The target was a protein from the Asgard group annotated as "kinase to dihydroxyacetone kinase", or possibly one domain of it.

Target sequence: MFDDEHEAVNFRYDVQCMIKGENLSRKDKNVIRDRIMNECVGDCLLVIGMPGHIKVHFHTDQPEDLFKILEEYGTFEMKAIEDMKEQYEAFKAKKKQEKEENN

Starting binder sequence: SRKEIIERAEYYFEKFKEKAREGDIEGAMDALQAIIDVLDEVEDDESFEKLKRLLISAPLIPDDENPGHHRFSETDQAAILQALKELKAQ

Modelled complex:
Amino acid sequence: MFDDEHEAVNFRYDVQCMIKGENLSRKDKNVIRDRIMNECVGDCLLVIGMPGHIKVHFHTDQPEDLFKILEEYGTFEMKAIEDMKEQYEAFKAKKKQEKEENN
Amino acid sequence: SRKEIIERAEYYFEKFKEKAREGDIEGAMDALQAIIDVLDEVEDDESFEKLKRLLISAPLIPDDENPGHHRFSETDQAAILQALKELKAQ
């Protein structure tokens, strides 16, 4: 079985979080995106915004660096952190078991 | 007009569904942002504000068959569609 470890998971955590701020705007979305790209280490950065709210999805080993940036712009309504490396290892073990059953 | 805005929002929702089906998460998120931006052209519309909140809140969930990959939940997609249908009926 071919195992694409190099392609599947580059960073440990999948972080999704949303901030609220009365003065947040669509323009702040772009500023925040640029700050994260320049000051954090990660990939799969997605930022979506509306007046008063910005949501971020980011893959990183260091979620606290992301949170420090976002705290400058608003207060958190939601933080969700998932461990993608644990998910990947569980997937690999399942695929190995399925291959060994060979039915 | 309000009707034209809703029609443009529906256009981007179809794009969102297409991108989500293809696993193009960046494209799907761009489509969601486009819907939000279209609805934001009108101030003080409570129904549009509610839909924008629904759109921005839609979480990415793990794809059980593809670790490290994510998808949008079918429940959230159905809720967005229903909200658009309700706006159109007004």
């Amino acid at each position: 079985m071919f195992d694409d470890e190099h392609e599947a998971v580059n960073f440990r955590y999948d972080v999704q979080c949303m901030i609220k701020g009365e003065n947040l705007s669509r323009k702040d979305k772009n500023v925040i995106r640029d700050r994260i790209m320049n000051e954090c280490v990660g990939d799969c950065l997605l930022v979506i915004g509306m007046p008063g709210h910005i949501k971020v999805h980011f893959h990183t080993d260091q979620p606290e660096d992301l949170f420090k940036i976002l705290e400058e712009y608003g207060t958190f309504e939601m933080k969700a952190i998932e461990d993608m490396k644990e998910q990947y290892e569980a997937f690999k073990a399942k695929k190995k078991q399925e291959k060994e059953e060979n039915n | 007009s309000r009707k034209e805005i809703i029609e443009r929002a529906e256009y981007y929702f179809e794009k969102f569904k297409e991108k989500a089906r293809e696993g193009d998460i960046e494209g799907a998120m761009d489509a969601l942002q486009a819907i939000i931006d279209v609805l934001d052209e009108v101030e003080d519309d409570e129904s549009f504000e509610k839909l924008k909140r629904l759109l921005i809140s839609a979480p990415l969930i793990p794809d059980d068959e593809n670790p490290g990959h994510h998808r949008f939940s079918e429940t959230d997609q159905a809720a967005i569609l229903q909200a658009l249908k309700e706006l159109k009926a007004q």

All structures and effects on binding described here were predicted by a model, and none was measured.

## Variant 1

Predicted effect of A9I+I56H on affinity: detrimental. The binder's Ile56, in helix 3, had rested against target Met18, Ile48, Gly49, Met50 and His53. Histidine kept most of these neighbours and gained a backbone hydrogen bond to target Lys55 as the binder shifted, but its polar ring may have suited this largely hydrophobic patch poorly. Position 9, in helix 1, made no lasting contact either way. The starting design remained the current lead.

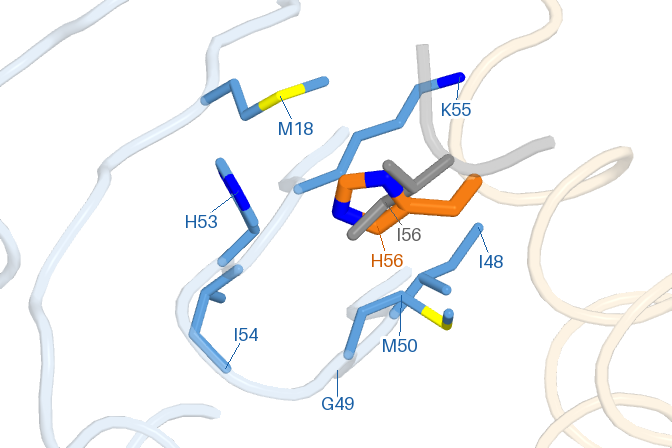
I56H near target Met18, Ile48, Met50 and His53, with the old side chain gray, the new one orange and target residues blue. Here and below, any dashes link polar atoms that lie close in one sampled model; a bond that most other predictions lack is treated as absent in the text.

## Variant 2

I36V+V42G+P62I: no predicted change in binding. In binder helix 2, the shorter Val36 kept target Ile48 but lost Met50. The binder's loop residue 62, which had only grazed target Gln87, now lay against Asp14, Met84 and Gln87, while position 42 stayed unengaged. The binder shifted, and gains and losses may have cancelled. The mutations were not kept.

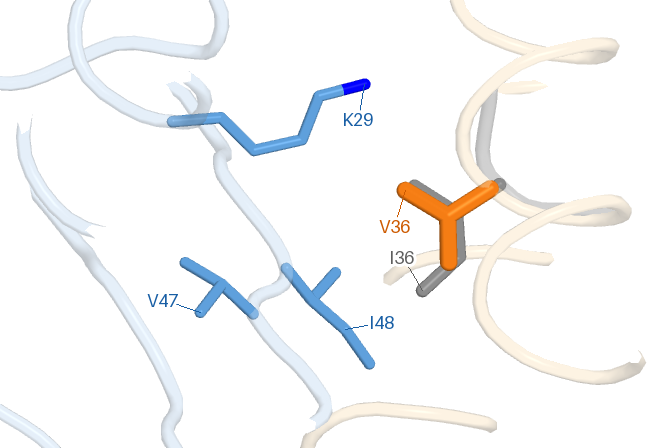
I36V near target Lys29, Val47 and Ile48, with the old binder laid onto the new pose.

## Variant 3

One would expect E26R+R53N+P59I to bind the target far more weakly than the current lead. The binder's Glu26 had leaned on target Leu46, and its Arg53 had lain along target Met50 and His53 while forming a salt bridge with Glu77. The binder adopted a different pose in which none of the new residues held a steady contact, so the cause could not be traced to one mutation.

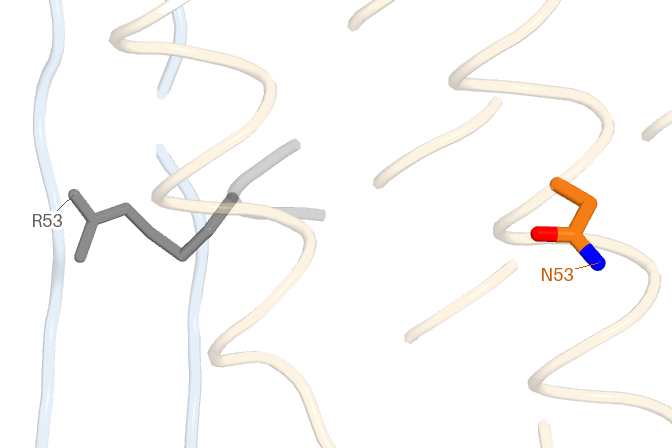
R53N, with the old binder laid onto the new pose and no target residue close enough to be drawn.

## Variant 4

The binder carrying I36K+E49T+P59R was predicted to fall far short of the current lead. The model could not place it reliably, so its contacts were unknown. Binder Ile36 had sat against target Ile48 and Met50, where a lysine charge would plausibly be costly to bury. Binder Glu49 and Pro59 had only brushed the target.

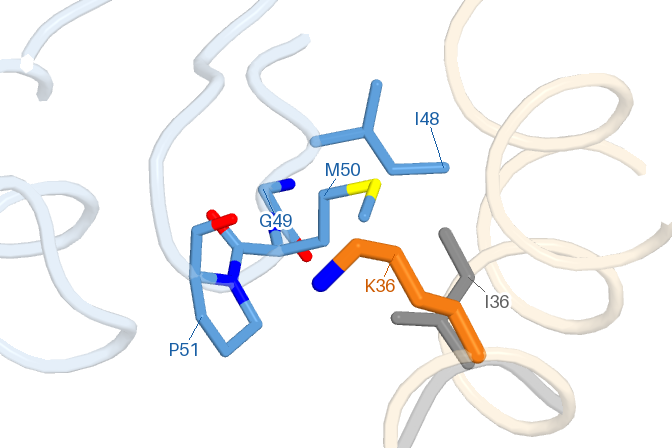
I36K near target Ile48, Met50 and Pro51, with the variant laid onto the earlier design's pose.

## Variant 5

Computed effect of D44G+R53A+G68L on affinity: detrimental. Binder Ala53 lost the salt bridge to target Glu77 and the contact with His53, and scarcely reached Met50. In a binder loop, Leu68 settled against target Val9 and Tyr88, where glycine had offered almost nothing, while position 44 remained out of contact. The loss of the long arginine may have outweighed the new hydrophobic contact.

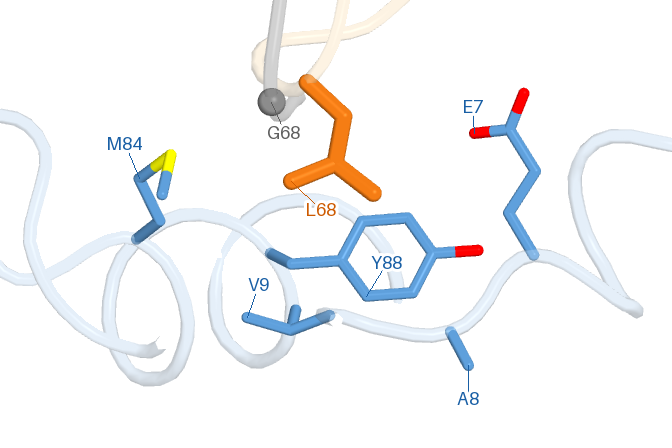
G68L near target Val9, Met84 and Tyr88.

## Variant 6

K52Q+L60F+E65L: a worse binder in the prediction. Binder Lys52 had lain against target Met50, whereas glutamine only grazed Arg26. Binder Phe60 preserved the backbone hydrogen bond to target Gln16 and the contact with His57, and its ring also reached Leu46. Position 65 lost a faint contact with target Phe91. The binder shifted, and the extra aromatic surface evidently did not rescue the combination.

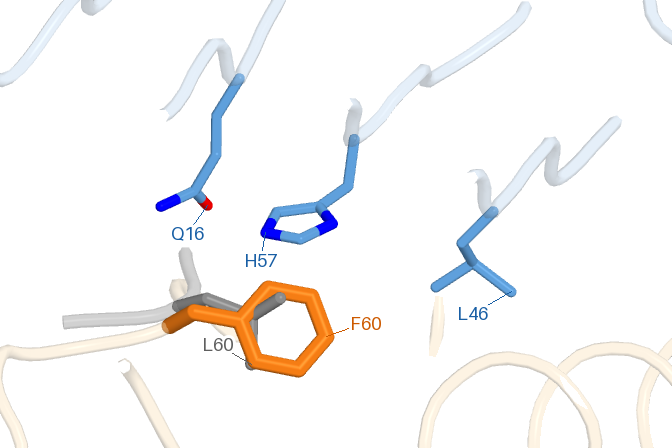
L60F near target Gln16, Leu46 and His57.

## Variant 7

The I25V+K52I+P59D variant would be expected to bind more weakly than the current lead. As the binder shifted, its Val25 met target Cys44, but its Ile52 only skimmed target Arg26, Ile48, Gly49 and Met50. Binder Asp59 lost proline's light contact with target Gln16 and Lys55. Isoleucine, which branches close to the backbone, may have had the wrong shape to reach Met50 properly.

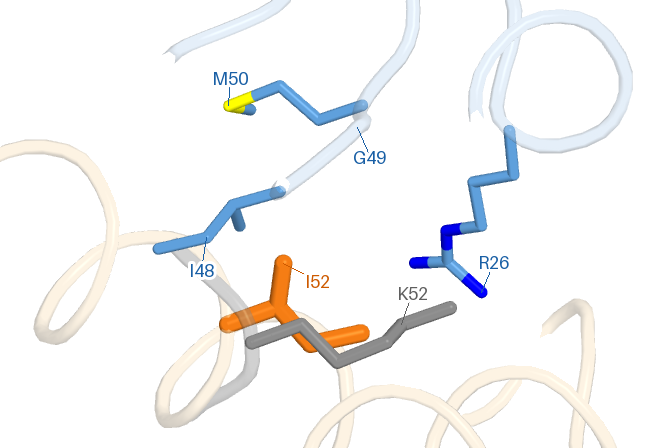
K52I near target Arg26, Ile48 and Met50, with the old binder laid onto the new pose.

## Variant 8

With I56E+S57D+P59H, the binder greatly underperformed the current lead in the model, and no dependable pose emerged. Binder Ser57 and Pro59 had been marginal to the interface, but Ile56 had been central. A carboxylate facing target Met18, Ile48 and Met50 was a likely liability, consistent with the result for histidine, although neither mutation was tested alone.

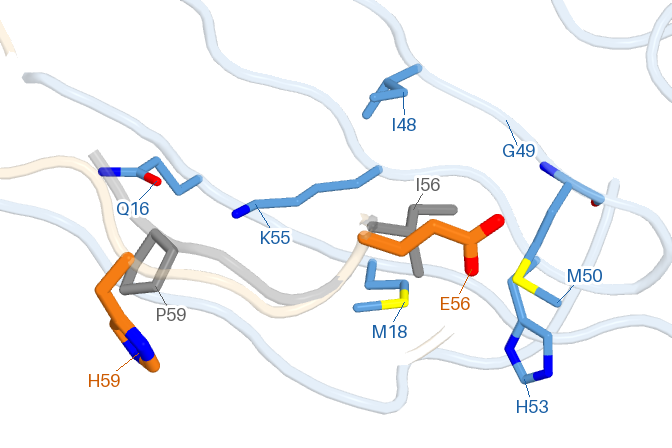
I56E and P59H near target Gln16, Met18, Ile48, Met50 and Lys55, with the variant laid onto the earlier design's pose.

## Variant 9

Predicted effect of E49D+R53E+P67R on affinity: strongly detrimental. Binder Glu53 still touched target Met50, but the charge reversal removed the salt bridge with Glu77. Binder Pro67 had nestled against the aromatic rings of target Tyr88 and Phe91, which arginine abandoned. Position 49 remained peripheral. The binder shifted, and its Gln33 lost a hydrogen bond to target Lys29. Any of these losses could have contributed.

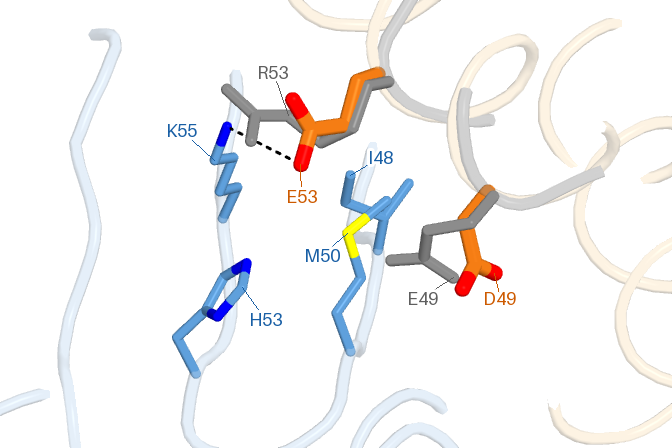
R53E and E49D near target Met50, His53 and Lys55, with the old binder laid onto the new pose.

## Variant 10

D40K+K52Y+H70N: a much worse binder, by prediction. Its placement was too uncertain for contacts to be read. In the current lead, binder Asp40 had touched target Pro51, Lys52 had touched Met50, and the loop residue His70 had hydrogen-bonded to target Asp14 beside His59. The shorter asparagine may have failed to replace histidine, and Lys40 may have been repelled by nearby target Arg26.

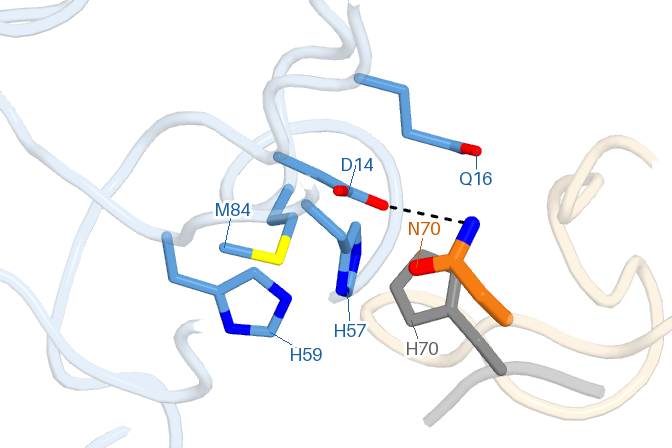
H70N near target Asp14, His57 and His59.

## Variant 11

One would expect far weaker binding from Q33K+A58S than from the current lead. Again the model settled on no trustworthy arrangement. Binder Gln33 had hydrogen-bonded to target Lys29 and the backbone of Gly49, while touching Arg26 and Ile48. A lysine side chain cannot accept a hydrogen bond and would bring positive charge to a basic patch. Binder Ala58 had bonded to target Lys55 through its backbone, which serine could in principle also do, so Q33K was the likelier cause.

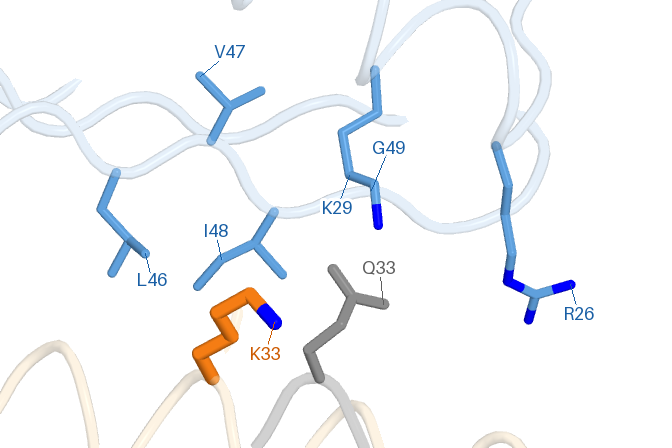
Q33K near target Arg26, Lys29, Ile48 and Gly49.

## Variant 12

The binder bearing E49I+R53Q was computed to bind much less well than the current lead. Binder Gln53 retained target Met50 but lost His53 and the salt bridge to Glu77, and Ile49 found no steady partner. Binder Asp40 gained a salt bridge with target Arg26, while Ile36 lost target Ile48. A neutral polar side chain seemed a poor substitute for Arg53.

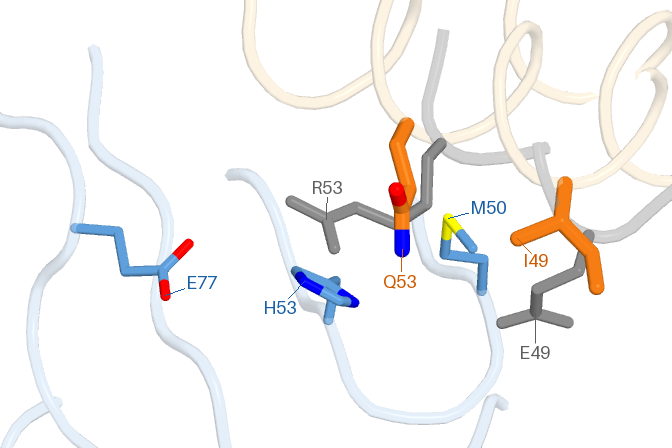
R53Q and E49I near target Met50, His53 and Glu77.

## Variant 13

Modelled effect of K52R+R53L on affinity: strongly detrimental. In a shifted pose, binder Arg52 left target Met50 and came close to the like charge of target Arg26. Binder Leu53 touched Met50 but could not pair with Glu77. Every replacement of Arg53 had accompanied weaker predicted binding, suggesting that its length and charge both mattered, though other mutations were always present.

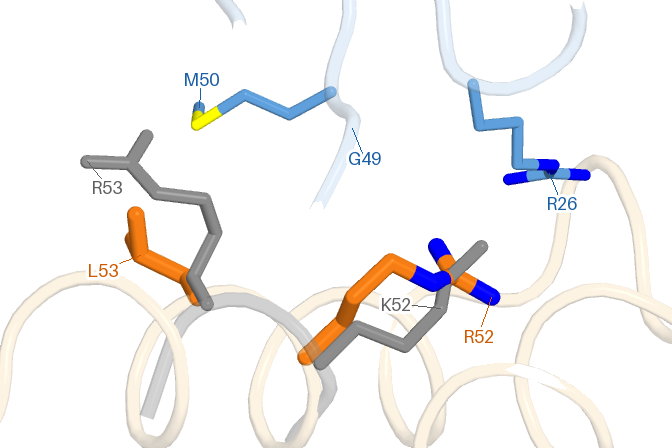
R53L and K52R near target Arg26, Gly49 and Met50, with the old binder laid onto the new pose.

## Variant 14

M29F+P59E+P62N: no expected change in binding. In binder helix 2, Phe29 covered target Leu46 and Ile48 as methionine had. Binder Glu59 remained marginal, showing that Pro59 was dispensable in this combination. Binder Asn62 gained hydrogen bonds to target Asp14 and Glu82, but exposed hydrogen bonds compete with water and may have added little. The current lead stood.

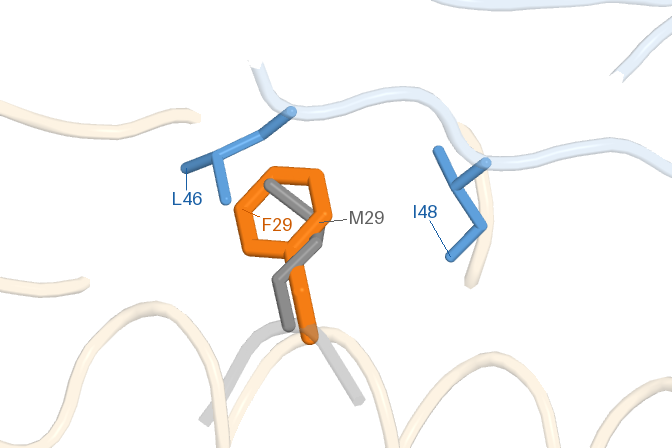
M29F near target Leu46 and Ile48.

## Variant 15

One would expect D40L+P62T to bind about as tightly as the current lead. Binder Leu40 touched target Pro51 as aspartate had, and binder Thr62 hydrogen-bonded to target Gln87. Elsewhere, binder Ile36 and Lys52 lost hold of target Met50. Position 62 had now accepted quite different side chains without a net effect. Neither mutation was retained.

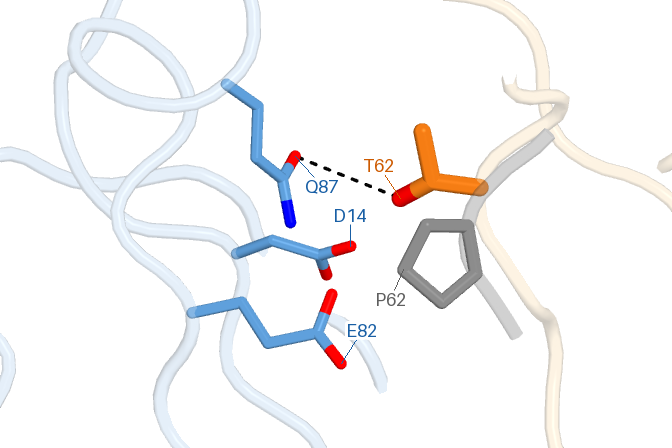
P62T near target Asp14, Glu82 and Gln87.

## Variant 16

The binder carrying I56F+G68L outperformed the current lead in predicted binding. Binder Phe56 kept target Met18, Ile48, Met50 and His53, extended to Ile54 and Lys55, and made a backbone hydrogen bond to Lys55. Histidine had formed that bond too, so the larger nonpolar ring was the more plausible advantage. Binder Leu68 again met target Val9 and Tyr88, and credit could not be divided between the mutations.

Helix 2 moved toward target Cys44, a shift also seen in variants predicted to bind more weakly. This left binder Glu26 near target Asp43 and binder Lys52 near target Arg26, both like-charged pairs. The variant became the current lead.

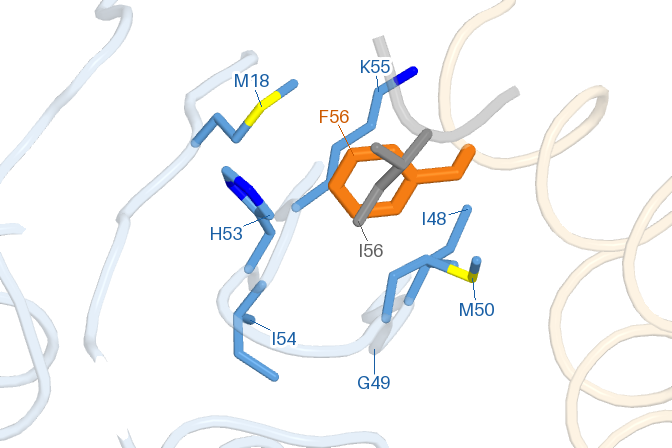
I56F near target Met18, Ile48, Met50, His53, Ile54 and Lys55.

## Variant 17

Effect of E26Q+E46P+L60I on affinity: none expected. Binder Gln26 removed the like-charge pairing with target Asp43 and hydrogen-bonded to the backbone of Cys44. Binder Ile60 reproduced leucine's contacts with target Gln16 and His57, and Pro46, in helix 3, stayed clear of the target. The contacts did not explain why the apparent gain at position 26 had no net effect. The current lead was unchanged.

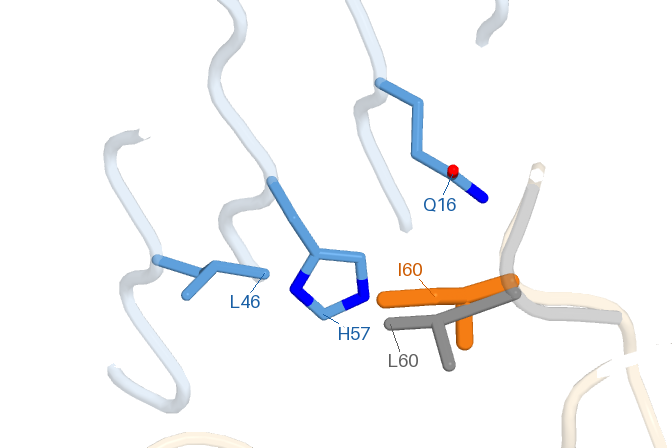
L60I near target Gln16, Leu46 and His57.

## Variant 18

E26Q+I36V+K52L: a better binder, as modelled. Binder Gln26 again bonded to the backbone of target Cys44, and Val36 kept target Ile48 while releasing Lys29. Binder Leu52 replaced the charge near target Arg26 with a hydrophobic contact to Met50, and the backbone of binder Val42 gained a hydrogen bond to Arg26.

E26Q and I36V had each appeared in neutral combinations, which pointed toward K52L or a joint effect without isolating either. Leucine may have reached Met50 better than isoleucine had, although that earlier variant lacked Phe56. All three mutations were carried forward into the current lead.

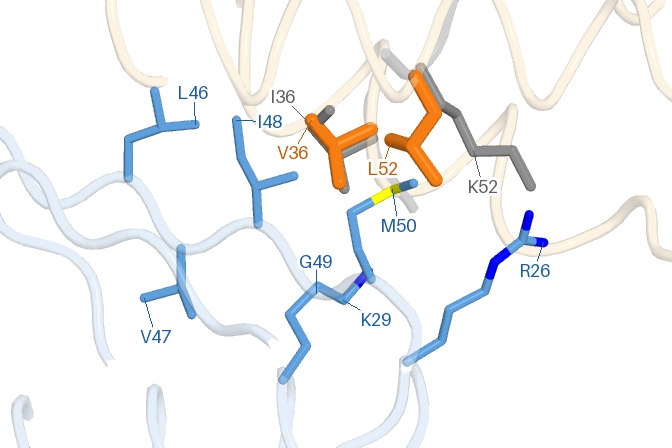
I36V and K52L near target Arg26, Lys29, Ile48 and Met50.

## Variant 19

The M29I+E49D+L60I variant would be expected to match the current lead in binding. Binder Ile29 kept target Cys44, Leu46 and His57 and added Leu45. Binder Asp49 preserved the salt bridge that Glu49 by then formed with target Arg26, and Ile60 behaved like leucine. Binder Leu68 lost target Val9, and His70 lost its hydrogen bond to target His57. These conservative exchanges appeared to balance out and were not adopted.

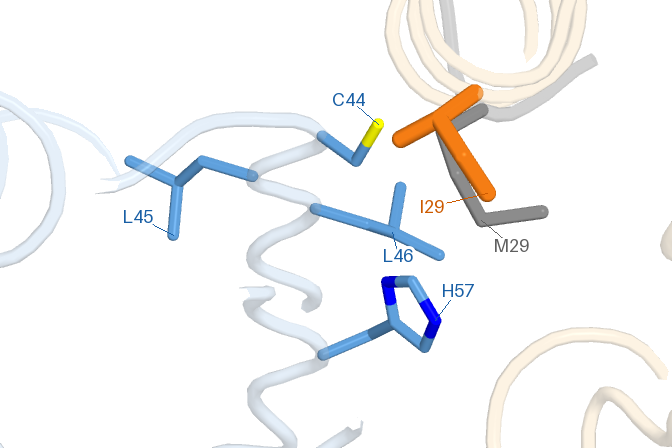
M29I near target Cys44, Leu45, Leu46 and His57.

## The resulting design

The best design overall was variant 18, which differed from the start by E26Q+I36V+K52L+I56F+G68L. It was predicted to bind better than the starting design, and its interface was modelled with confidence.

Final binder sequence: SRKEIIERAEYYFEKFKEKAREGDIQGAMDALQAIVDVLDEVEDDESFEKLLRLLFSAPLIPDDENPLHHRFSETDQAAILQALKELKAQ

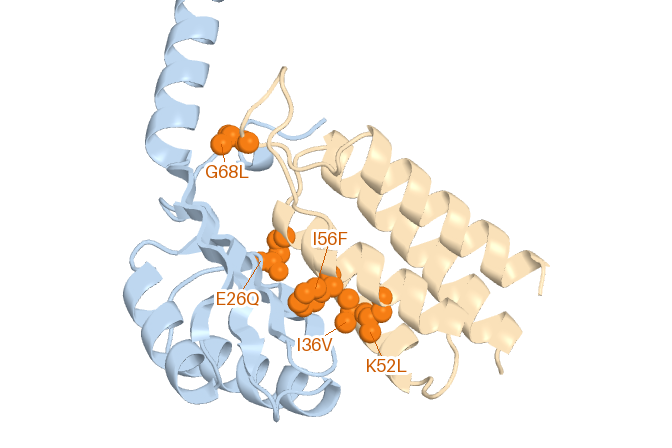
The whole final complex, with the target pale blue, the binder pale orange and the side chains that differ from the start shown as orange spheres.

## What the predictions favored

The predictions favored nonpolar side chains over the target's strands: phenylalanine at binder position 56 against target Met18, Ile48 and Met50, leucine at 52 against Met50, and valine or isoleucine at 36 against Ile48. Binder position 29, over target Leu46, tolerated methionine, phenylalanine or isoleucine. In the binder's loop, Pro67 and Leu68 covered a second patch formed by target Val9, Tyr88 and Phe91.

Around these patches, the preferred design matched the target's polar groups. Binder Asp37, Asp40 and Glu49 formed salt bridges with the basic cluster of target Arg26, Lys29 and Arg33. Binder Gln26 and Gln33 bonded to the target backbone, and His70 to target His57 and His59. The backbone of binder residues 55, 56 and 58 bonded to target Lys55, and that of 60 to Gln16. Binder Arg53 seemed worth keeping, although its salt bridge to target Glu77 was absent from the final model, leaving its role uncertain.

Since mutations always came in groups, the cautions were also inferences. The predictions argued against polar or charged side chains at binder position 56, against positive charge at 33, 36, 40 or 52, and against replacing Arg53, Pro67 or His70.